The starting design is an 89-residue minibinder against a SPOR domain-containing protein from a Ktedonobacteraceae bacterium. It sits with two strands against a target helix and nearby loops, while the loop after its second strand reaches across to the neighbouring helices. All structures and outcomes here are model predictions, so experiments might show different effects on binding.

Target sequence: MKNTPEGRSHAKLPTIQQIRREHHLTSRVVAATANVEFRTEYLLEIGAFVDHADALKVLQALSTLTGEQYTLENVGGLCVATPNMKEEQHPRYS

Starting design: GPPMTLEERAERVRALIRRELPEAADVEVQILLGEVVVFLFMTDPEEHDVDSAEVFKETIPLPDYPTEEAIAAELVRRLREAVRRAAGQ

In silico complex, binder last:
């Protein structure tokens, strides 16, 4: 991991759960808007591994539903394969 | 026959854990990057939002456990301990 957290930034990234609750959104509405299975969205929220394409769909749905811009870079608690990893078995933790 | 894939091994581990913890609503097992991760759902994800979920997570290093049976046994041991701690036992 290139960004080993020595001298860690004090900024905390919001999680999908925190964003949903602040905006009064349910997991089911987010999953439906993202066009992913409810289990996929559920797994993403709890930090289980989720495919990169599905994670992006969920973040796009959150962005649409909230009017804000959410990405893999500004949402915390995710376990997702990054597109620039040599092998897909090196998930990104945030 | 051909060697089991990691996905097939994860499913075998999941089945073994489900057998040992029948009170669980669901179990998710993922094998990635030399680790085995289990999520034990004590609340049914089909009936409960993440906000009201009771989920336990455990992770072990794959190379330390040569069989699916050994993997499942250690994960069950850790999950039982986690559930017990949450219950105040």

On the binder's first strand, Asp26 and Glu28 pair with target Arg39, and Gln30 and Leu32 lie against target Phe49. On the second, Phe39 and Phe41 cover target Ile46. In the following loop, Asp49 and Asp51 form salt bridges with target Arg20. Each mutant is built on and compared with the working design, meaning the best design so far.

The first mutant swaps Glu20 to His in the binder's first helix, where the glutamate has no lasting contact with the target. It is about as good a predicted binder as the starting design, which stays in place. The histidine finds no partner either, so the position is probably too far from the interface to matter much.

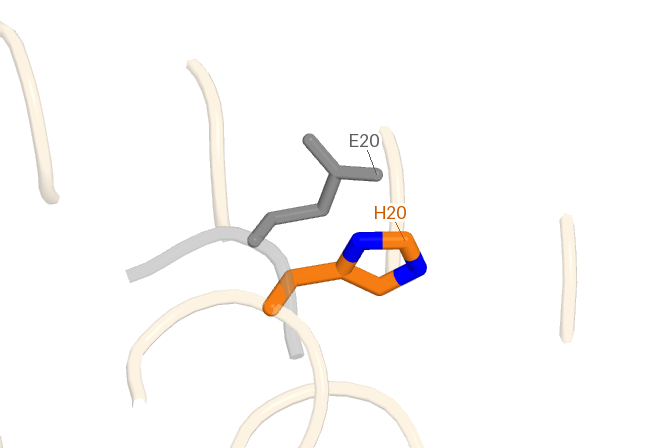
Glu20 to His, with the old side chain gray and the new one orange; target residues, blue in close-ups, are too distant to appear here. The close-ups each come from a single predicted structure, whose polar contacts are dashed; a bond that most other predictions lack is treated as absent in the text.

Gln30 to Val changes a first-strand residue that rests on target Ala48 and Phe49 and hydrogen bonds to the Phe49 backbone. The result is a far poorer predicted binder. It cannot be placed reliably on the target, so its contacts are unknown. Valine is shorter and has no amide, which suggests that the glutamine's reach and hydrogen bond help anchor the strand.

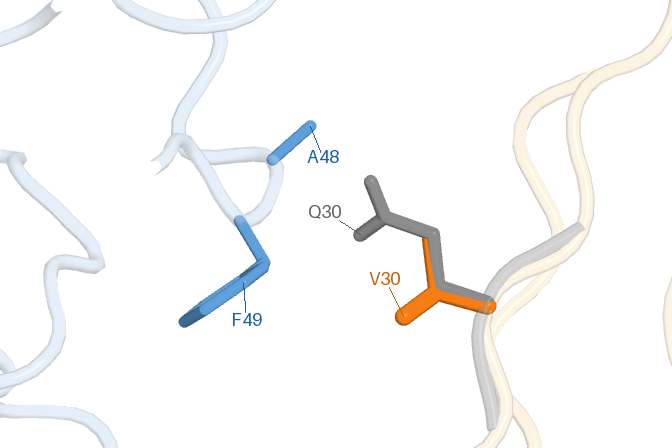
Gln30 to Val, with the mutant laid onto the earlier design's pose beside target Ala48 and Phe49.

On the same strand, Glu28 to Arg replaces an acid that pairs with target Arg39 and leans on target Leu43. This mutant is a poorer predicted binder. The arginine keeps the Leu43 contact, and binder Val50 gains one with target Ile46, but a positive charge now sits beside Arg39. Turning attraction into repulsion is the likely cost.

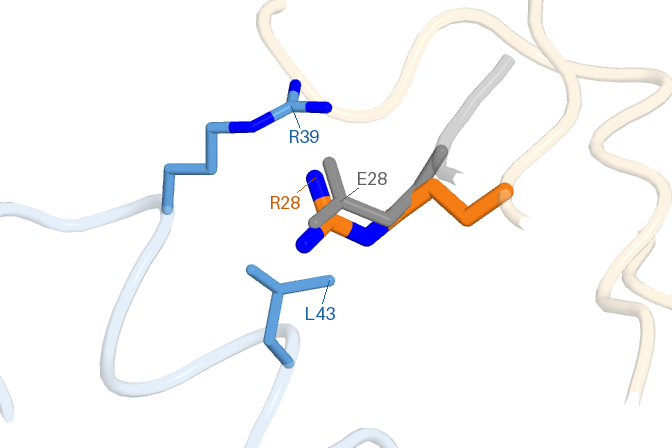
Glu28 to Arg, with target Arg39 and Leu43.

Asp26 to Glu lengthens the other first-strand acid that pairs with target Arg39. It gives a poorer predicted binder. The salt bridge survives and the longer chain also lies against Arg39, while binder Asp51 loses its contact with target Arg21. The extra methylene may shift how the binder sits, though the local contacts show no clear fault.

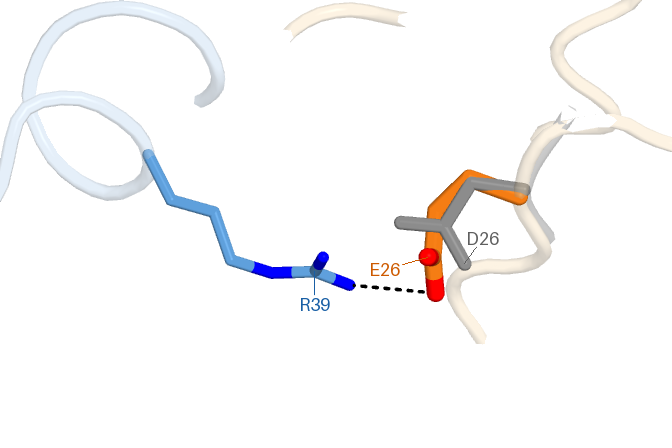
Asp26 to Glu, next to target Arg39.

Leu33 to Pro alters the loop between the binder's strands, where the leucine rests against target His90 and Pro91. The mutant is a better predicted binder and becomes the working design. Proline gives up those contacts and only grazes target Glu88, so added packing does not explain the gain. Its ring restricts the backbone and may steady the turn between the strands.

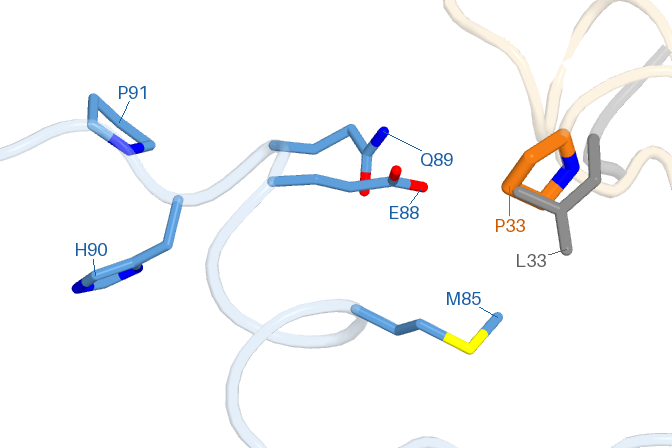
Leu33 to Pro, with target Met85, Glu88, Gln89, His90 and Pro91.

In the second strand, Phe39 to Arg replaces a ring that covers target Ile46 and Ala48. This makes a much poorer predicted binder, with no dependable placement on the target. The likely reason is that a flexible, charged side chain is costly to bury against this nonpolar patch.

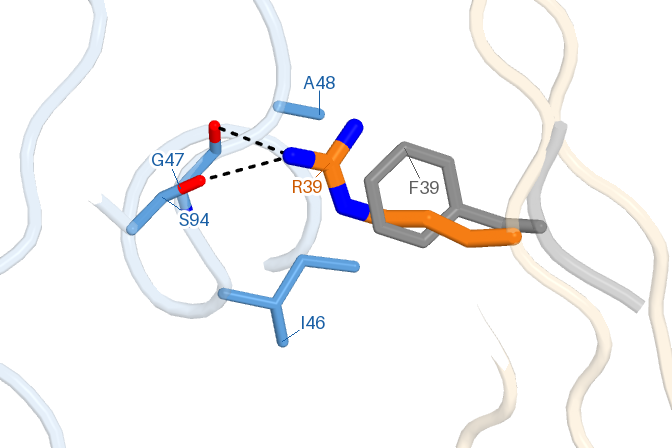
Phe39 to Arg, with target Ile46, Gly47, Ala48 and Ser94.

Phe39 to Trp enlarges the same ring over target Ile46 and Ala48. The mutant is neither a better nor a poorer predicted binder, and Phe39 stays. Tryptophan keeps both contacts and adds target Gly47. Elsewhere, binder Asp49 loses its hydrogen bond to target Ser27, and binder Asp51 approaches the like charge of target Glu45. The patch seems to accept a larger, mostly nonpolar ring without net benefit.

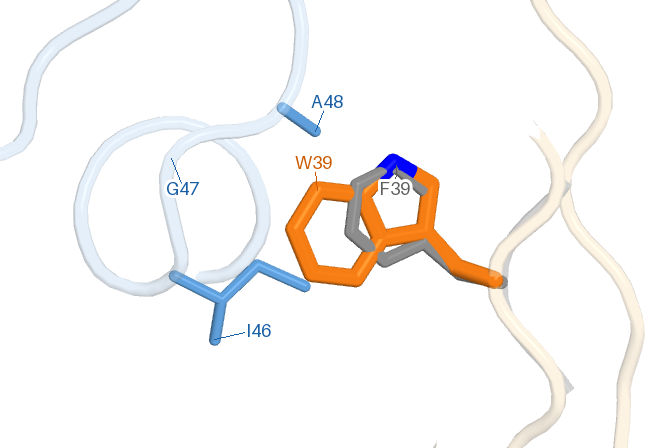
Phe39 to Trp, with target Ile46, Gly47 and Ala48.

His48 to Asp falls in the loop after the second strand, where the histidine only brushes target Phe38 and Tyr42. A poorer predicted binder results. The aspartate makes glancing contact with target Arg28, without a salt bridge, and binder Ala53 settles against Tyr42. These contacts do not explain the loss, although another acid in an already acidic loop might disturb its shape.

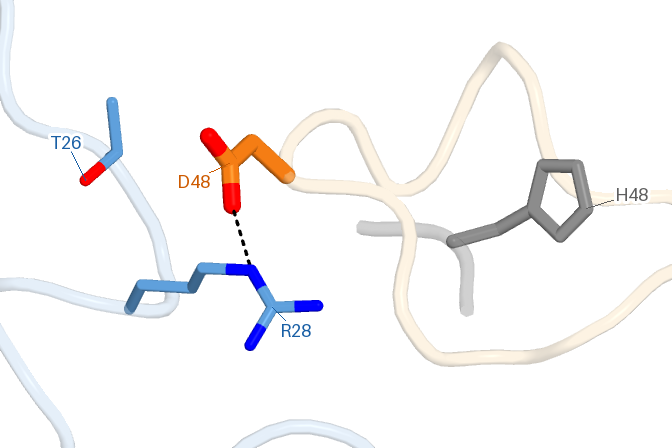
His48 to Asp, with the old binder laid onto the new pose near target Thr26 and Arg28.

Back on the first strand, Leu32 to Gln changes a side chain that lies against target Phe49. This mutant is a poorer predicted binder. Glutamine still reaches Phe49, so the difference probably lies in the kind of contact, with a polar amide suiting the aromatic ring less well than leucine's hydrocarbon does.

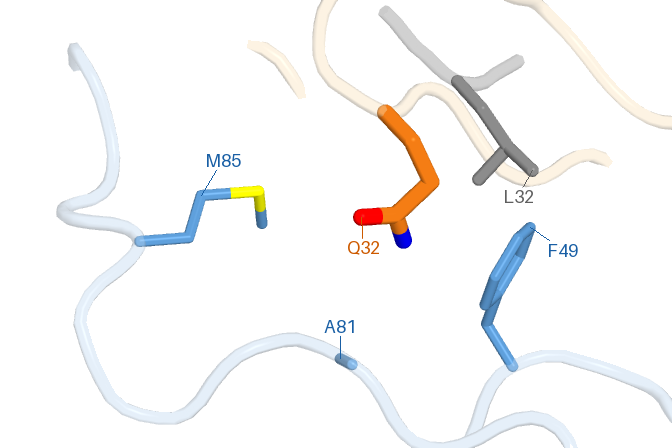
Leu32 to Gln, with target Phe49, Ala81 and Met85.

Asp26 to Glu comes up again, now in the design carrying Pro33, where the aspartate still pairs with target Arg39. Once more it yields a poorer predicted binder. This time the salt bridge is gone and the glutamate hardly meets Arg39. Together, the two results suggest that side-chain length matters here as well as charge.

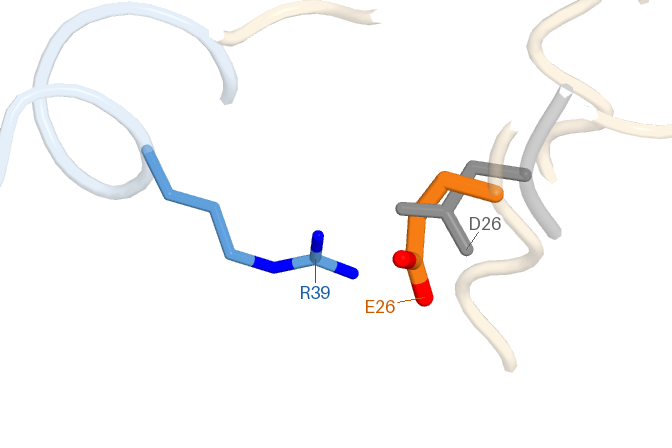
Asp26 to Glu, shown with target Arg39.

Val50 to Pro changes a binder loop residue nestled against target Tyr42, Glu45 and Ile46. As a predicted binder the mutant is about level with the working design, which keeps valine. Proline touches target Phe38 and Tyr42, and binder Pro45 and Glu46 also reach Phe38. However, binder Asp49 loses its hydrogen bond to target Ser27, and binder Asp51 nears the negative charge of Glu45. The gains and losses may cancel.

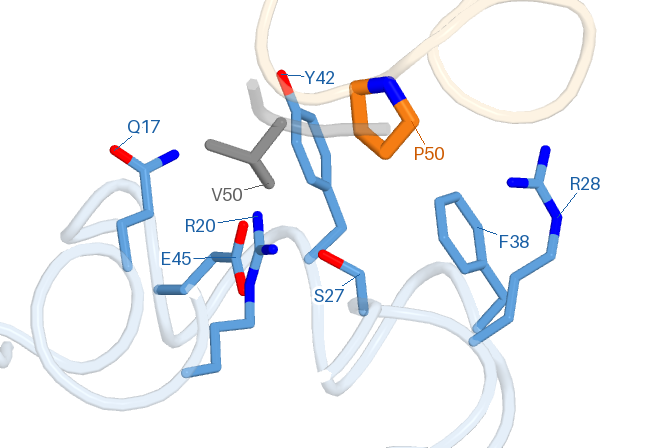
Val50 to Pro, among target residues including Phe38, Tyr42 and Glu45.

Phe39 to Tyr adds a hydroxyl to the second-strand ring that sits on target Ile46 and Ala48. The swap makes a poorer predicted binder. Tyrosine retains both contacts, but binder Gln30 no longer rests on Ala48. Given the arginine and tryptophan results, this site appears to tolerate extra bulk more readily than a strongly polar tip.

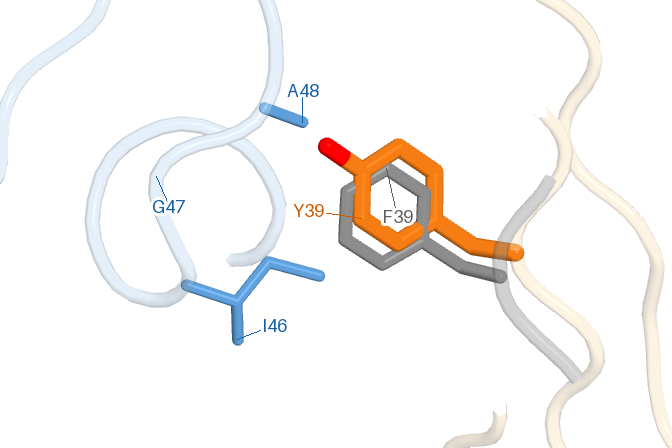
Phe39 to Tyr, with target Ile46, Gly47 and Ala48.

Also on the second strand, Val37 to Met replaces a residue with no consistent target contact. This mutant is a better predicted binder, and Met37 joins Pro33 in the working design. Methionine lightly touches target Gly47, Ala48, Cys79 and Tyr93. Binder Leu32 regains a contact with target Pro91, while binder Asp49 loses its hydrogen bond to target Ser27. The longer, flexible side chain plausibly fills space that valine cannot reach.

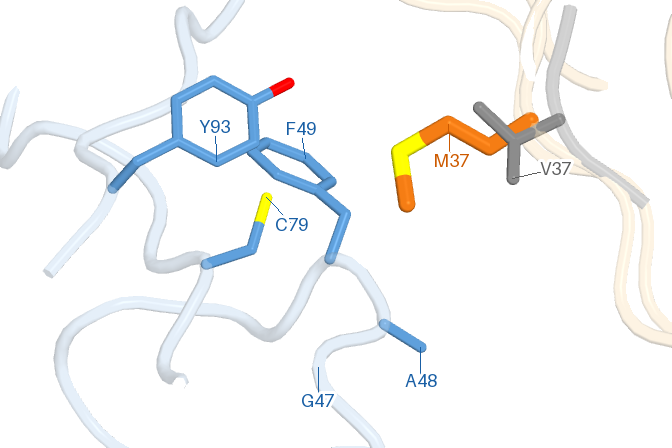
Val37 to Met, with target Gly47, Ala48, Phe49, Cys79 and Tyr93.

Val50 to Ile adds a carbon to the loop residue that meets target Tyr42, Glu45 and Ile46. The outcome is a poorer predicted binder. Isoleucine keeps Tyr42 and Glu45 but loses Ile46. Binder Met37 gains target Phe49, and binder Glu46 gains target Phe38 and a salt bridge to target Arg28. Proline also loses Ile46 and pays no net penalty, so the contacts leave this result unexplained.

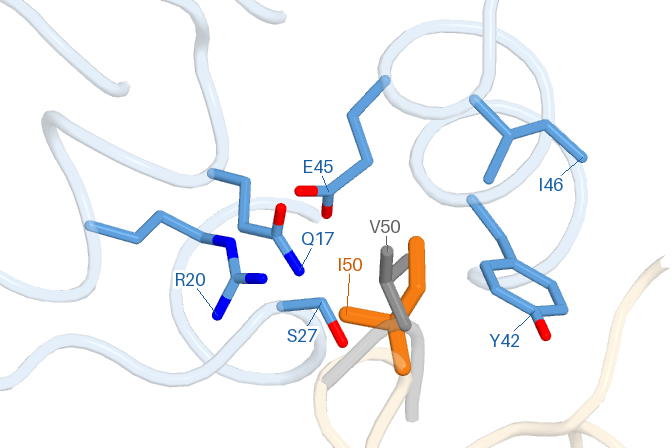
Val50 to Ile, among target residues including Tyr42, Glu45 and Ile46.

Val50 to Tyr puts an aromatic ring in place of the same valine beside target Tyr42, Glu45 and Ile46. It gives a comparable predicted binder and is not carried forward. Tyrosine keeps those contacts and adds target Phe38, and binder Met37 settles on target Ala48. Binder Asp51, though, lets go of target Gln17 and Arg21, which may offset the wider packing.

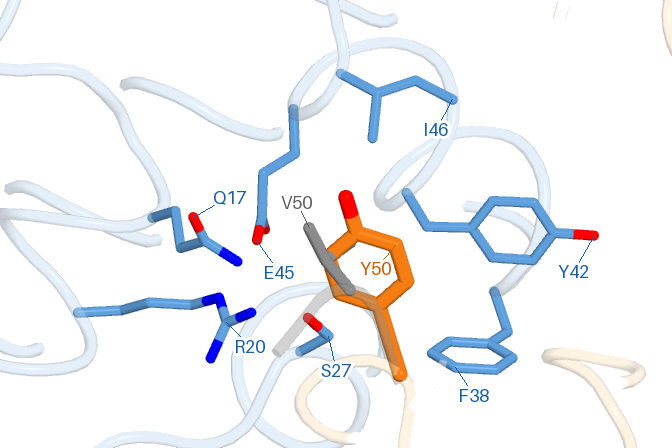
Val50 to Tyr, among target residues including Phe38, Tyr42, Glu45 and Ile46.

Phe41 to Asn exchanges a second-strand ring, lying on target Tyr42 and Ile46, for a small amide. The mutant is a better predicted binder and takes over as the working design. Asparagine hydrogen bonds to Tyr42. Binder Pro45 and Glu46 now rest on target Phe38, and Glu46 forms a salt bridge with target Arg28. In exchange, binder Val50 leaves Ile46 and binder Asp51 loses its salt bridge to target Arg20. The gain may come from both the new hydrogen bond and the room a smaller residue leaves for the loop to settle.

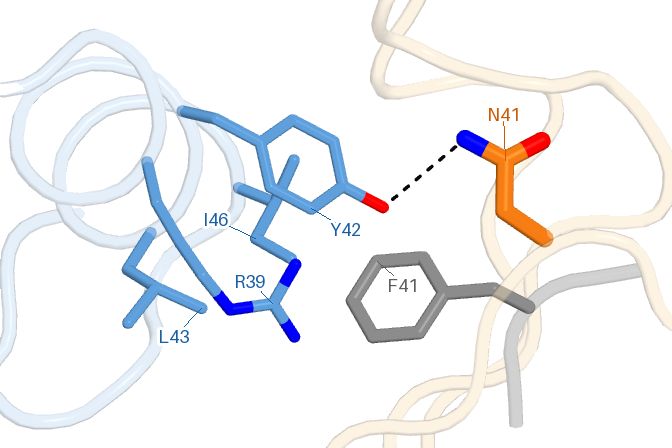
Phe41 to Asn, with target Arg39, Tyr42, Leu43 and Ile46.

Glu35 to Gln removes the charge from a second-strand residue that hydrogen bonds to target Tyr93. The result is a similar predicted binder, so Glu35 remains. Glutamine holds no lasting contact with the target, which suggests that the bond to Tyr93 contributes little.

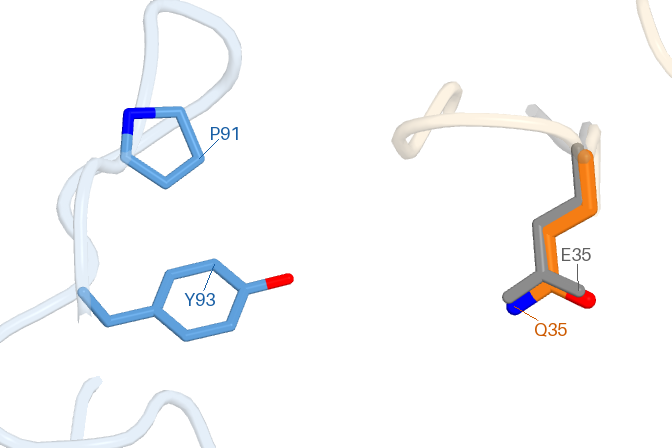
Glu35 to Gln, with target Pro91 and Tyr93.

Glu35 to Thr replaces that same partner of target Tyr93 with a short, branched residue. This too is about as good a predicted binder as the working design, and it is not kept. Threonine also stays clear of the target, supporting the view that this hydrogen bond is dispensable.

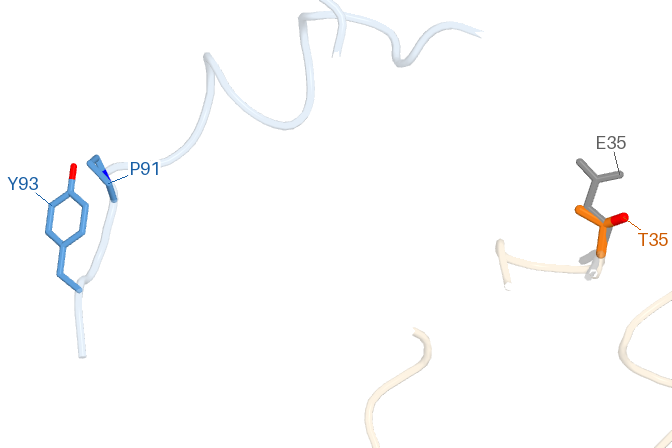
Glu35 to Thr, with target Pro91 and Tyr93.

Glu46 to Lys reverses the charge of a binder loop residue that lies on target Phe38 and holds target Arg28 through a salt bridge and a backbone hydrogen bond. The mutant is an essentially equivalent predicted binder, and Glu46 stays. Lysine loses the salt bridge but keeps the backbone bond and the Phe38 contact. Neither needs an acid, and they probably matter more here than the charge does.

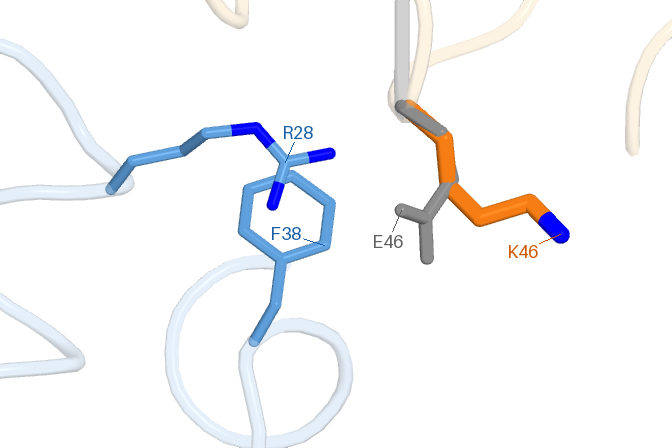
Glu46 to Lys, with target Arg28 and Phe38.

The best design overall carries Leu33 to Pro, Val37 to Met and Phe41 to Asn. It is a far better predicted binder than the starting design, and its interface is modelled with confidence.

Final design: GPPMTLEERAERVRALIRRELPEAADVEVQILPGEVMVFLNMTDPEEHDVDSAEVFKETIPLPDYPTEEAIAAELVRRLREAVRRAAGQ

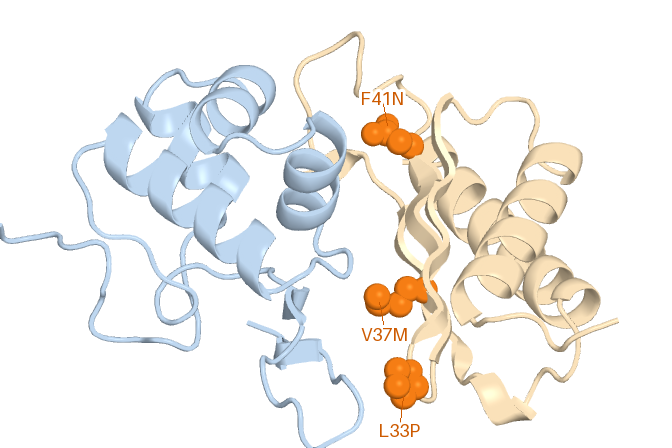
The whole final complex, with the target pale blue, the binder pale orange and the side chains that differ from the start as orange spheres.

Against this target, the predictions favor a binder whose strands cover the patch from target Ile46 to Phe49. That calls for glutamine at binder position 30 to hydrogen bond to the target backbone, a hydrophobic residue such as leucine at 32, and phenylalanine or tryptophan at 39. Beside the patch, target Arg39 is best met by binder Asp26 and Glu28. The predictions also favor proline in the turn at 33, the longer reach of methionine at 37, and a small, polar asparagine at 41 facing target Tyr42.

The binder's following loop supplies much of the remaining modelled interface. Pro45 and Glu46 lie on target Phe38, Asp49 pairs with target Arg20 and Arg21, Asp51 and Ser52 hydrogen bond to target Gln17, and Val55 meets target Ile46, although of these only Glu46 is tested by a swap. Binder position 50 does about equally well with valine, proline or tyrosine, and positions 20, 35 and 46 do not appear to need their negative charge. The predictions argue against valine at 30 and arginine at 39 above all, and also against glutamate at 26, arginine at 28, glutamine at 32, tyrosine at 39, aspartate at 48 and isoleucine at 50.